The target is a protein of the polyketide cyclase/dehydrase/lipid transport family from Pseudomonadota. The site spans a helix and neighboring strands and loops, where acidic residues flank a hydrophobic patch.

Target sequence: MSAWSKSYSHDIEAESSVVWSVLIDTATWKDWNAGVKSIQIEGDFIAGTHFAMELPDGDIIHSKLVSVVAQQRFTDESKLGETIIQVEHRIEPIAENKTRVIYAIDVRGPESQVIGEAVSEDFPSVMENLGKYIAHKRN

The binder is a 115-residue nanobody (VHH), which starts as: QLQLVESGGGLVQAGGSMRLSCAASRNGNFVYQGWHRQAPGKQRELVAKILLGDITYADSVKGRFTISRDNTKNTVYLQMNSLKVEDTAVYYCAAKTMSQEEYYWGQGTQVTVSS

Predicted complex (target, then binder):
Amino acid sequence: MSAWSKSYSHDIEAESSVVWSVLIDTATWKDWNAGVKSIQIEGDFIAGTHFAMELPDGDIIHSKLVSVVAQQRFTDESKLGETIIQVEHRIEPIAENKTRVIYAIDVRGPESQVIGEAVSEDFPSVMENLGKYIAHKRN
Amino acid sequence: QLQLVESGGGLVQAGGSMRLSCAASRNGNFVYQGWHRQAPGKQRELVAKILLGDITYADSVKGRFTISRDNTKNTVYLQMNSLKVEDTAVYYCAAKTMSQEEYYWGQGTQVTVSS
Repeated sequence: MSAWSKSYSHDIEAESSVVWSVLIDTATWKDWNAGVKSIQIEGDFIAGTHFAMELPDGDIIHSKLVSVVAQQRFTDESKLGETIIQVEHRIEPIAENKTRVIYAIDVRGPESQVIGEAVSEDFPSVMENLGKYIAHKRN
Repeated sequence: QLQLVESGGGLVQAGGSMRLSCAASRNGNFVYQGWHRQAPGKQRELVAKILLGDITYADSVKGRFTISRDNTKNTVYLQMNSLKVEDTAVYYCAAKTMSQEEYYWGQGTQVTVSS
């Protein structure tokens, strides 16, 4: 059984509470994540809640929140065939108005490297656009 | 630029088998890889796809066609068994990355099933 993991970080000029509020507001994801056309979440943003992510072409990926630690991190999990994808989204305050965002992907099962690279290729631009979205909202 | 090139099409008798290949010019980090077809006078339709790890087949080909990939060759295959005259079409491979809205398309390869 193969495994693959990688992490990415980006610093955002905002308070960590502001960054967190946007990260957990799935209604905003379409506005800063080019991989998201829409999100249908089936309850509150807590562990155990399922959501469906619609890609730009209309394909749907079904996911579950497996961990939510308020103001700190959350992890979602997607099962695709026999392959399991987990993405942790973590924030760390590094200054009064500066927050580090970390996306850490872990893929286990068949074709883990190919799948992990495909899923995470746009993470740098997703995080950069998150920062731009927050900056525009505060003006 | 990234290109997708189909091969393996041609003429085959009903009940026969054929394997199509779709080679990508480089690793494209695709989230979607699939086969579509267009019969004369009809709209292009999905035949089979791999969405990350999930495989889906159109009802009309389920049990007869198999999609697979060889990641070391950047190639996706369509194994077509028990072919019917109704399978006659131009077959196109398609692929896209996570954030792309539009697919990369191959040029298409003709499959003709004679009775």

All structures here are computed models of the complex, and the binding outcomes are predictions drawn from them, not measurements. Numbering runs sequentially along each chain and follows no antibody scheme.

At the start, the binder's CDR1 lies along the target helix at A118 and E121, CDR2 reaches target D59, L80 and V119, and CDR3 stretches from target D57 to D122. Framework residues R69 and N71 meet target E111. Each round edits the working design, meaning the best one so far.

Round 1 makes G28L in CDR1, where the glycine only grazes target E121. With this edit, predicted binding suffers badly. The variant has no reliable placement on the target, so there are no new contacts to read. The loop may need a backbone shape that glycine adopts more easily than leucine.

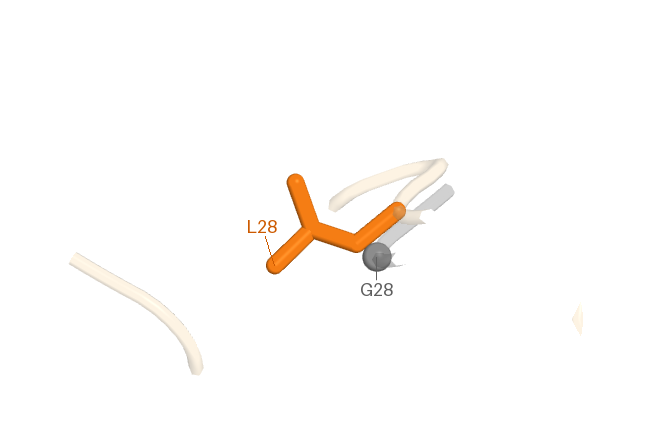
G28L overlaid on the earlier pose, with the old residue gray and the new orange; target residues, blue in close-ups, are too distant to appear. In every panel, a dashed line is a polar contact in that particular model; the text counts only contacts that most of the models share.

Round 2 pairs L52F in CDR2 with M98I in CDR3. L52 rests against target L80 and V119, and M98 against target V119 and D122. This variant is predicted to bind much worse, and its position on the target is uncertain. A larger ring and a β-branched side chain could each fit poorly around V119, but their effects cannot be separated.

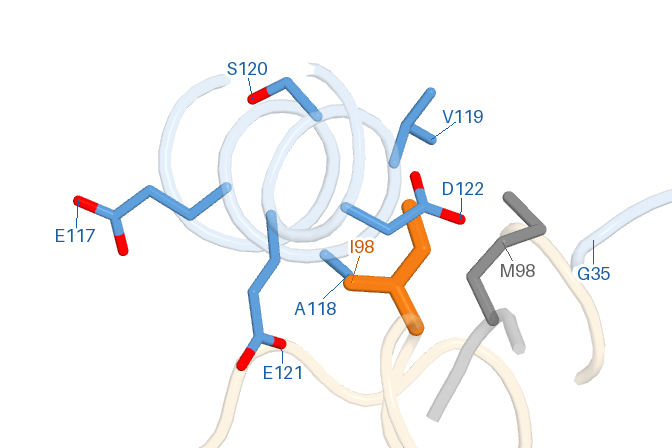
M98I overlaid on the earlier pose, near target A118, V119, E121 and D122.

Round 3 combines L52F with S99D. The leucine contacts target L80 and V119, while S99 in CDR3 lies against target A34. For predicted binding, the pair is strongly detrimental. No dependable complex emerges. Sharing L52F with the previous round makes the ring a suspect, though an aspartate near this acidic surface could also be responsible.

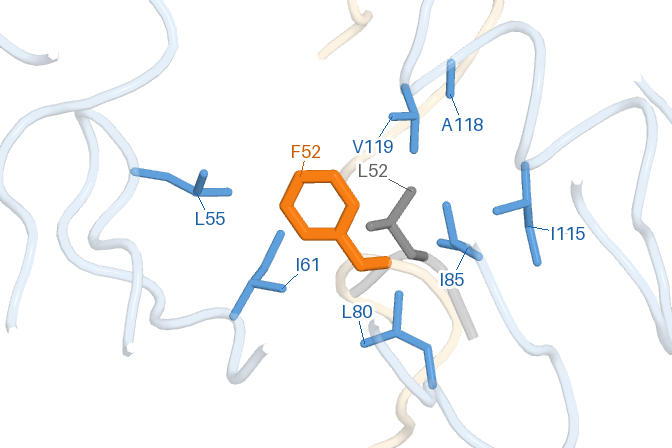
L52F overlaid on the earlier pose, among target I61, L80, I115 and V119.

Round 4 makes F30L in CDR1, where the phenylalanine has only marginal contact with target A118. Computed affinity falls sharply against the working design, and the binding arrangement is unresolved. With so little direct contact to lose, the ring may matter mainly as a support for the loop.

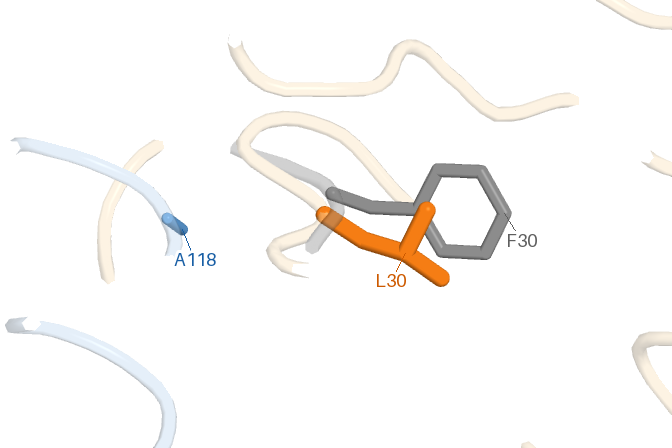
F30L overlaid on the earlier pose, beside target A118.

Round 5 makes N29Y, at a CDR1 residue that leans on target E121. Taken alone, this variant is expected to bind far less tightly than the working design. It cannot be placed with confidence. A compact amide plausibly suits the exposed glutamate, while a tyrosine ring may crowd the helix.

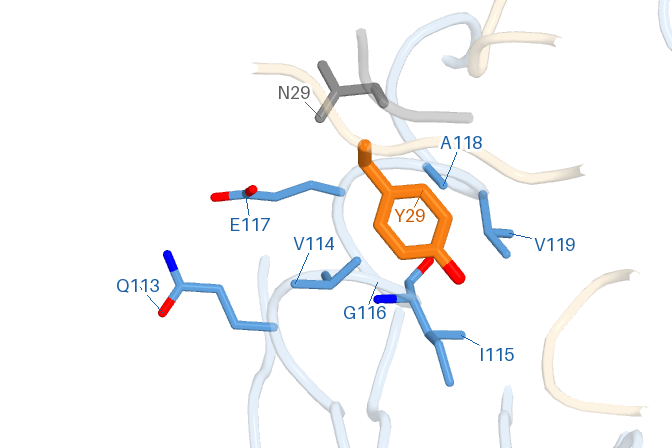
N29Y overlaid on the earlier pose, along target residues Q113 to V119.

Round 6 makes G53V in CDR2, where the glycine skims target L80, G81 and I115. Relative to the working design, modeled binding is far worse. No trustworthy contacts are available. Although the surroundings are hydrophobic, there may be no room for valine, or the CDR2 turn may depend on glycine's flexibility.

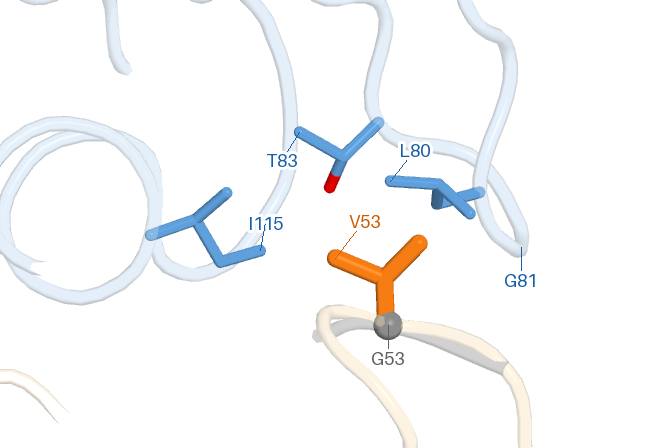
G53V overlaid on the earlier pose, near target L80, G81, T83 and I115.

Round 7 makes V31I in CDR1, where the valine sits against target A118. Predicted binding suffers heavily, and the model settles on no convincing complex. Isoleucine adds only a methylene group, which suggests that space against the helix is tight.

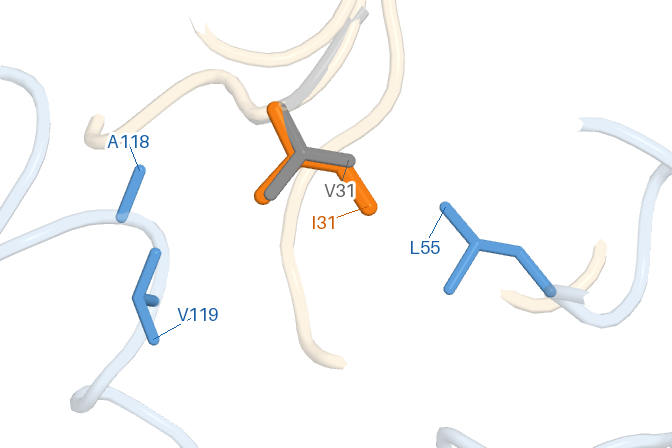
V31I overlaid on the earlier pose, with target L55, A118 and V119.

Round 8 makes S99K, replacing the CDR3 serine next to target A34. The variant is predicted to bind the target much worse. Its placement is unreliable, so the cause is uncertain. Lysine might complement the nearby acids in charge, but it is probably too long for the spot that serine occupies.

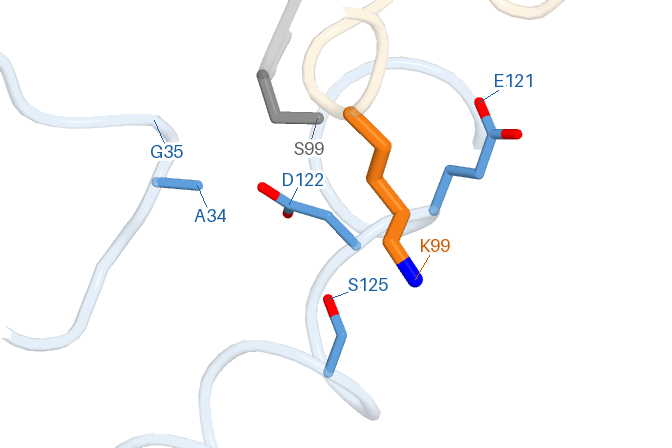
S99K overlaid on the earlier pose, near target A34, G35, E121 and D122.

Round 9 makes V31A, again at the valine that sits against target A118. For predicted binding, the edit is beneficial, and it enters the working design. A31 only brushes A118. Elsewhere, binder K96 gains a salt bridge to target D57, and contact with target D122 passes from binder M98 to S99. Together with V31I, this suggests that less bulk here lets the binder seat more comfortably against the helix.

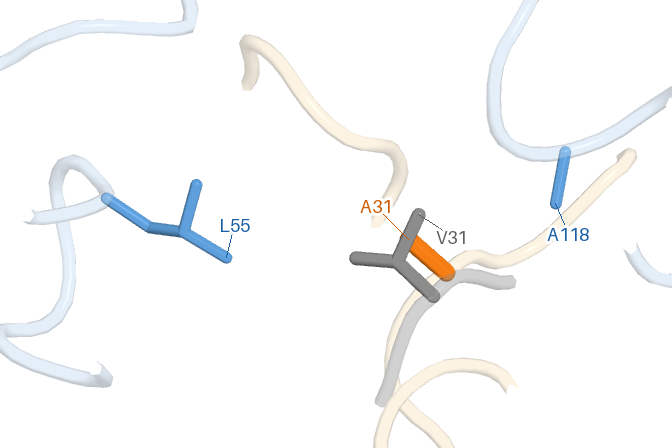
V31A, with target L55 and A118.

Round 10 makes E102G in CDR3, where the glutamate has no lasting contact with the target. Computed affinity increases, and the edit is carried forward with V31A. G102 makes no steady contact either. Binder R69 now packs against target E111, while binder N29 loses a contact with target E117 and S99 loses its contact with target D122. These shifts do not clearly explain the gain. Removing a negative charge may ease repulsion from the acidic site, or glycine may relax the loop.

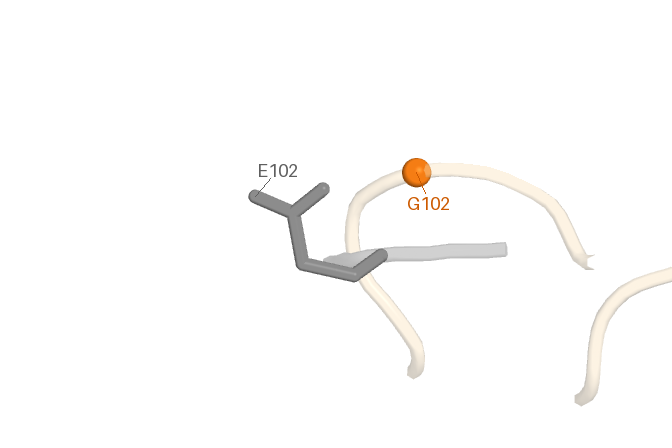
E102G, with no target residue close enough to be drawn.

Round 11 makes T97I in CDR3, where the threonine lightly touches target E121. This edit alone is expected to leave binding far weaker than in the working design. The modeled complex is too uncertain to interpret. Trading a hydroxyl for more hydrocarbon may be unfavorable beside a carboxylate, or may disturb the loop.

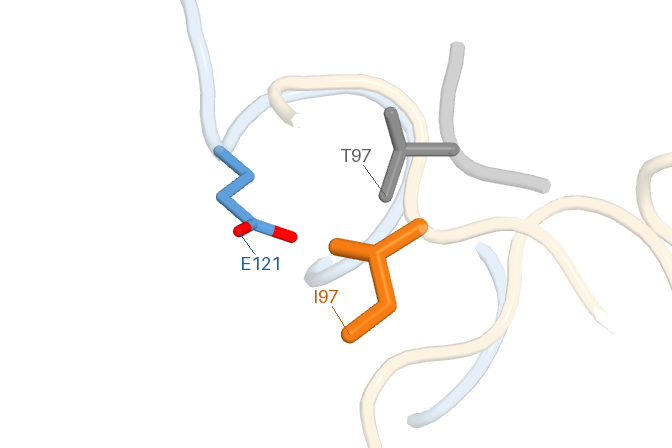
T97I, beside target E121.

Round 12 makes L52Y and D54Q together in CDR2. In the working design, L52 nestles among target L80, I115 and V119, and D54 also touches L80. Relative to that design, the pair is predicted to bind far worse, with no well-defined binding position. Tyrosine may be too large and polar for the patch, although the glutamine could contribute to the loss.

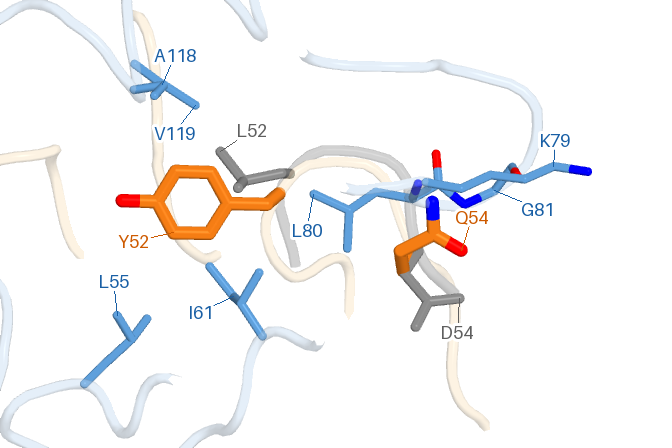
L52Y and D54Q overlaid on the earlier pose, near target I61, L80, G81 and V119.

Round 13 makes K96R and Y103K in CDR3. Both old residues engage target D57, K96 through packing and a salt bridge and Y103 through a hydrogen bond. With these edits, predicted binding improves, and both join the working design. R96 keeps the packing and the salt bridge, while K103 forms its own salt bridge to D57. More positive charge around the aspartate is a likely reason, but neither edit can be credited separately.

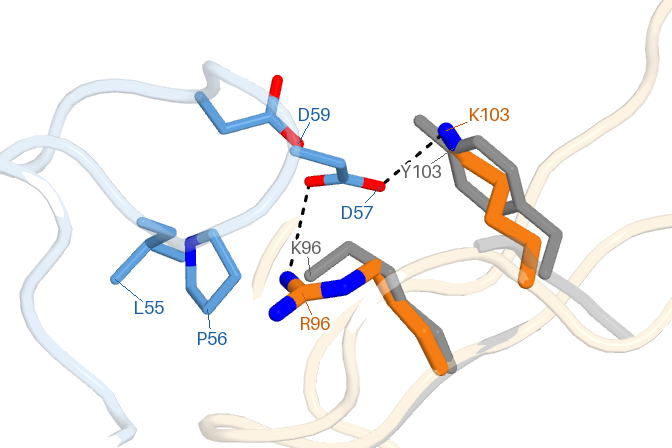
K96R and Y103K, with target L55, P56, D57 and D59.

Round 14 makes L52I, at the leucine that contacts target L80, I115 and V119. This variant binds much worse in the prediction. I52 touches the same residues, and binder T97 and M98 even gain packing against target E121 and D122, respectively. The contacts therefore do not explain the loss. Branching closer to the backbone may strain the loop or fill the patch less well.

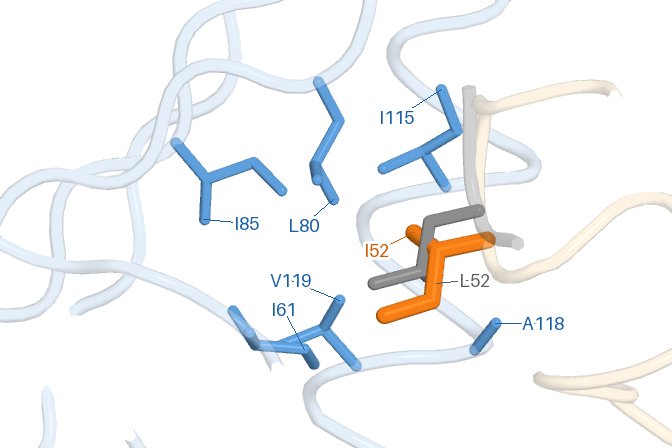
L52I, among target I61, L80, I85, I115 and V119.

Round 15 makes R96G, at the arginine that lies against target D57 and forms a salt bridge with it. For modeled binding, the edit is severely detrimental, and no credible bound arrangement remains. Glycine offers neither the charge nor the reach shared by lysine and arginine, and it may also loosen CDR3.

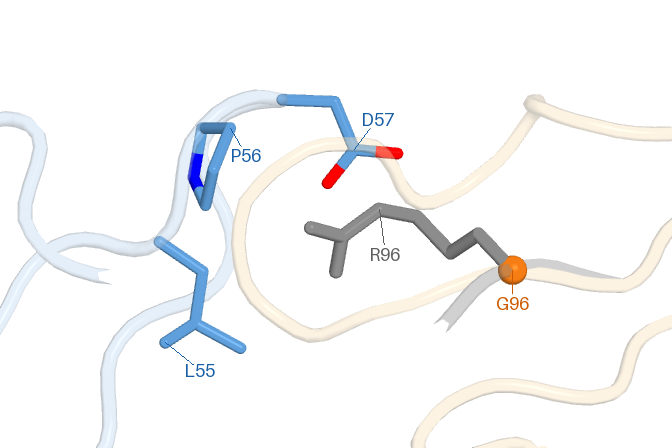
R96G overlaid on the earlier pose, near target L55, P56 and D57.

Round 16 makes L51V in CDR2, where the leucine rests on target D59. Predicted affinity decreases, so the working design stands. V51 still touches D59, but binder L52 trades target L80 and I115 for I61 and A118. Binder M98 gains target D122, and S99 leaves target A34. The shorter side chain appears to shift its neighbor across the hydrophobic patch, which could account for the loss.

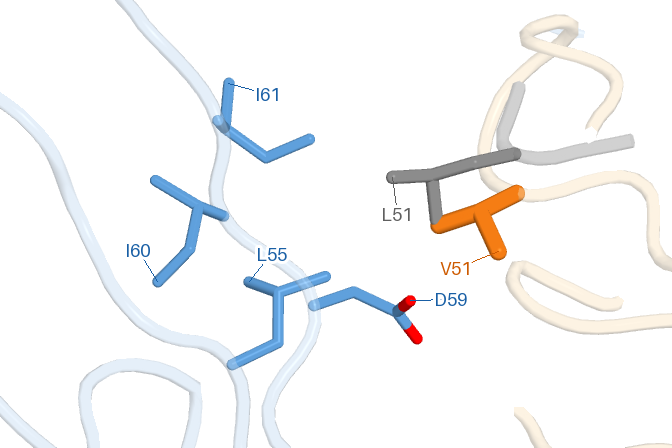
L51V, with target L55, D59, I60 and I61.

The best design overall is the one from round 13, carrying V31A, K96R, E102G and Y103K. It is predicted to bind far better than the start, and its interface is modeled with confidence.

Final sequence: QLQLVESGGGLVQAGGSMRLSCAASRNGNFAYQGWHRQAPGKQRELVAKILLGDITYADSVKGRFTISRDNTKNTVYLQMNSLKVEDTAVYYCAARTMSQEGKYWGQGTQVTVSS

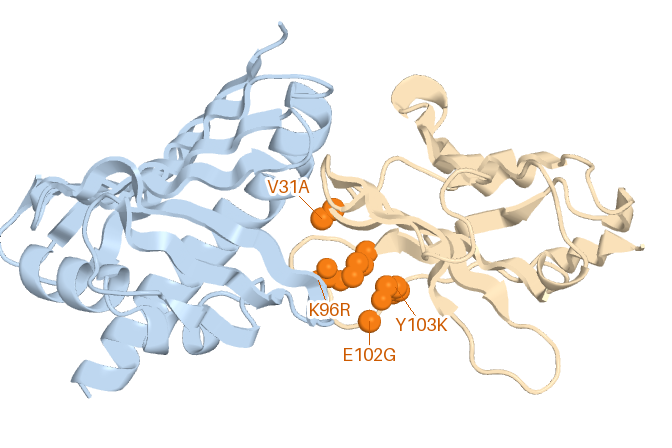
The whole final complex, with the target pale blue, the binder pale orange and the side chains changed from the start as orange spheres.

The predictions favor a binder that meets this target's acids with well-placed positive charges. Binder R96 and K103 pair with target D57, K49 with target D59, and R69 with target E111. Binder amides N29 and N71 add hydrogen bonds to target E121 and E111, respectively. The roles of K49, R69 and N71 rest on modeled contacts alone, since no round edits them. At the hydrophobic patch of target L80, I115 and V119, the preference is for leucine at binder position 52, with L51 beside it and M98 also reaching V119.

Elsewhere on the binder, the predictions favor small residues: alanine at 31, serine at 99, and glycine at 28, 53 and 102. They also favor keeping F30 and T97. They argue against added bulk along the target helix, β-branched replacements at 51 to 53, glutamate at 102 and loss of the basic side chain at 96. Aromatics at 52 look risky, though they appear only in paired edits. Positive charge seems to help where it fits against a specific acid, and lysine at 99 is strongly disfavored despite the acidic site.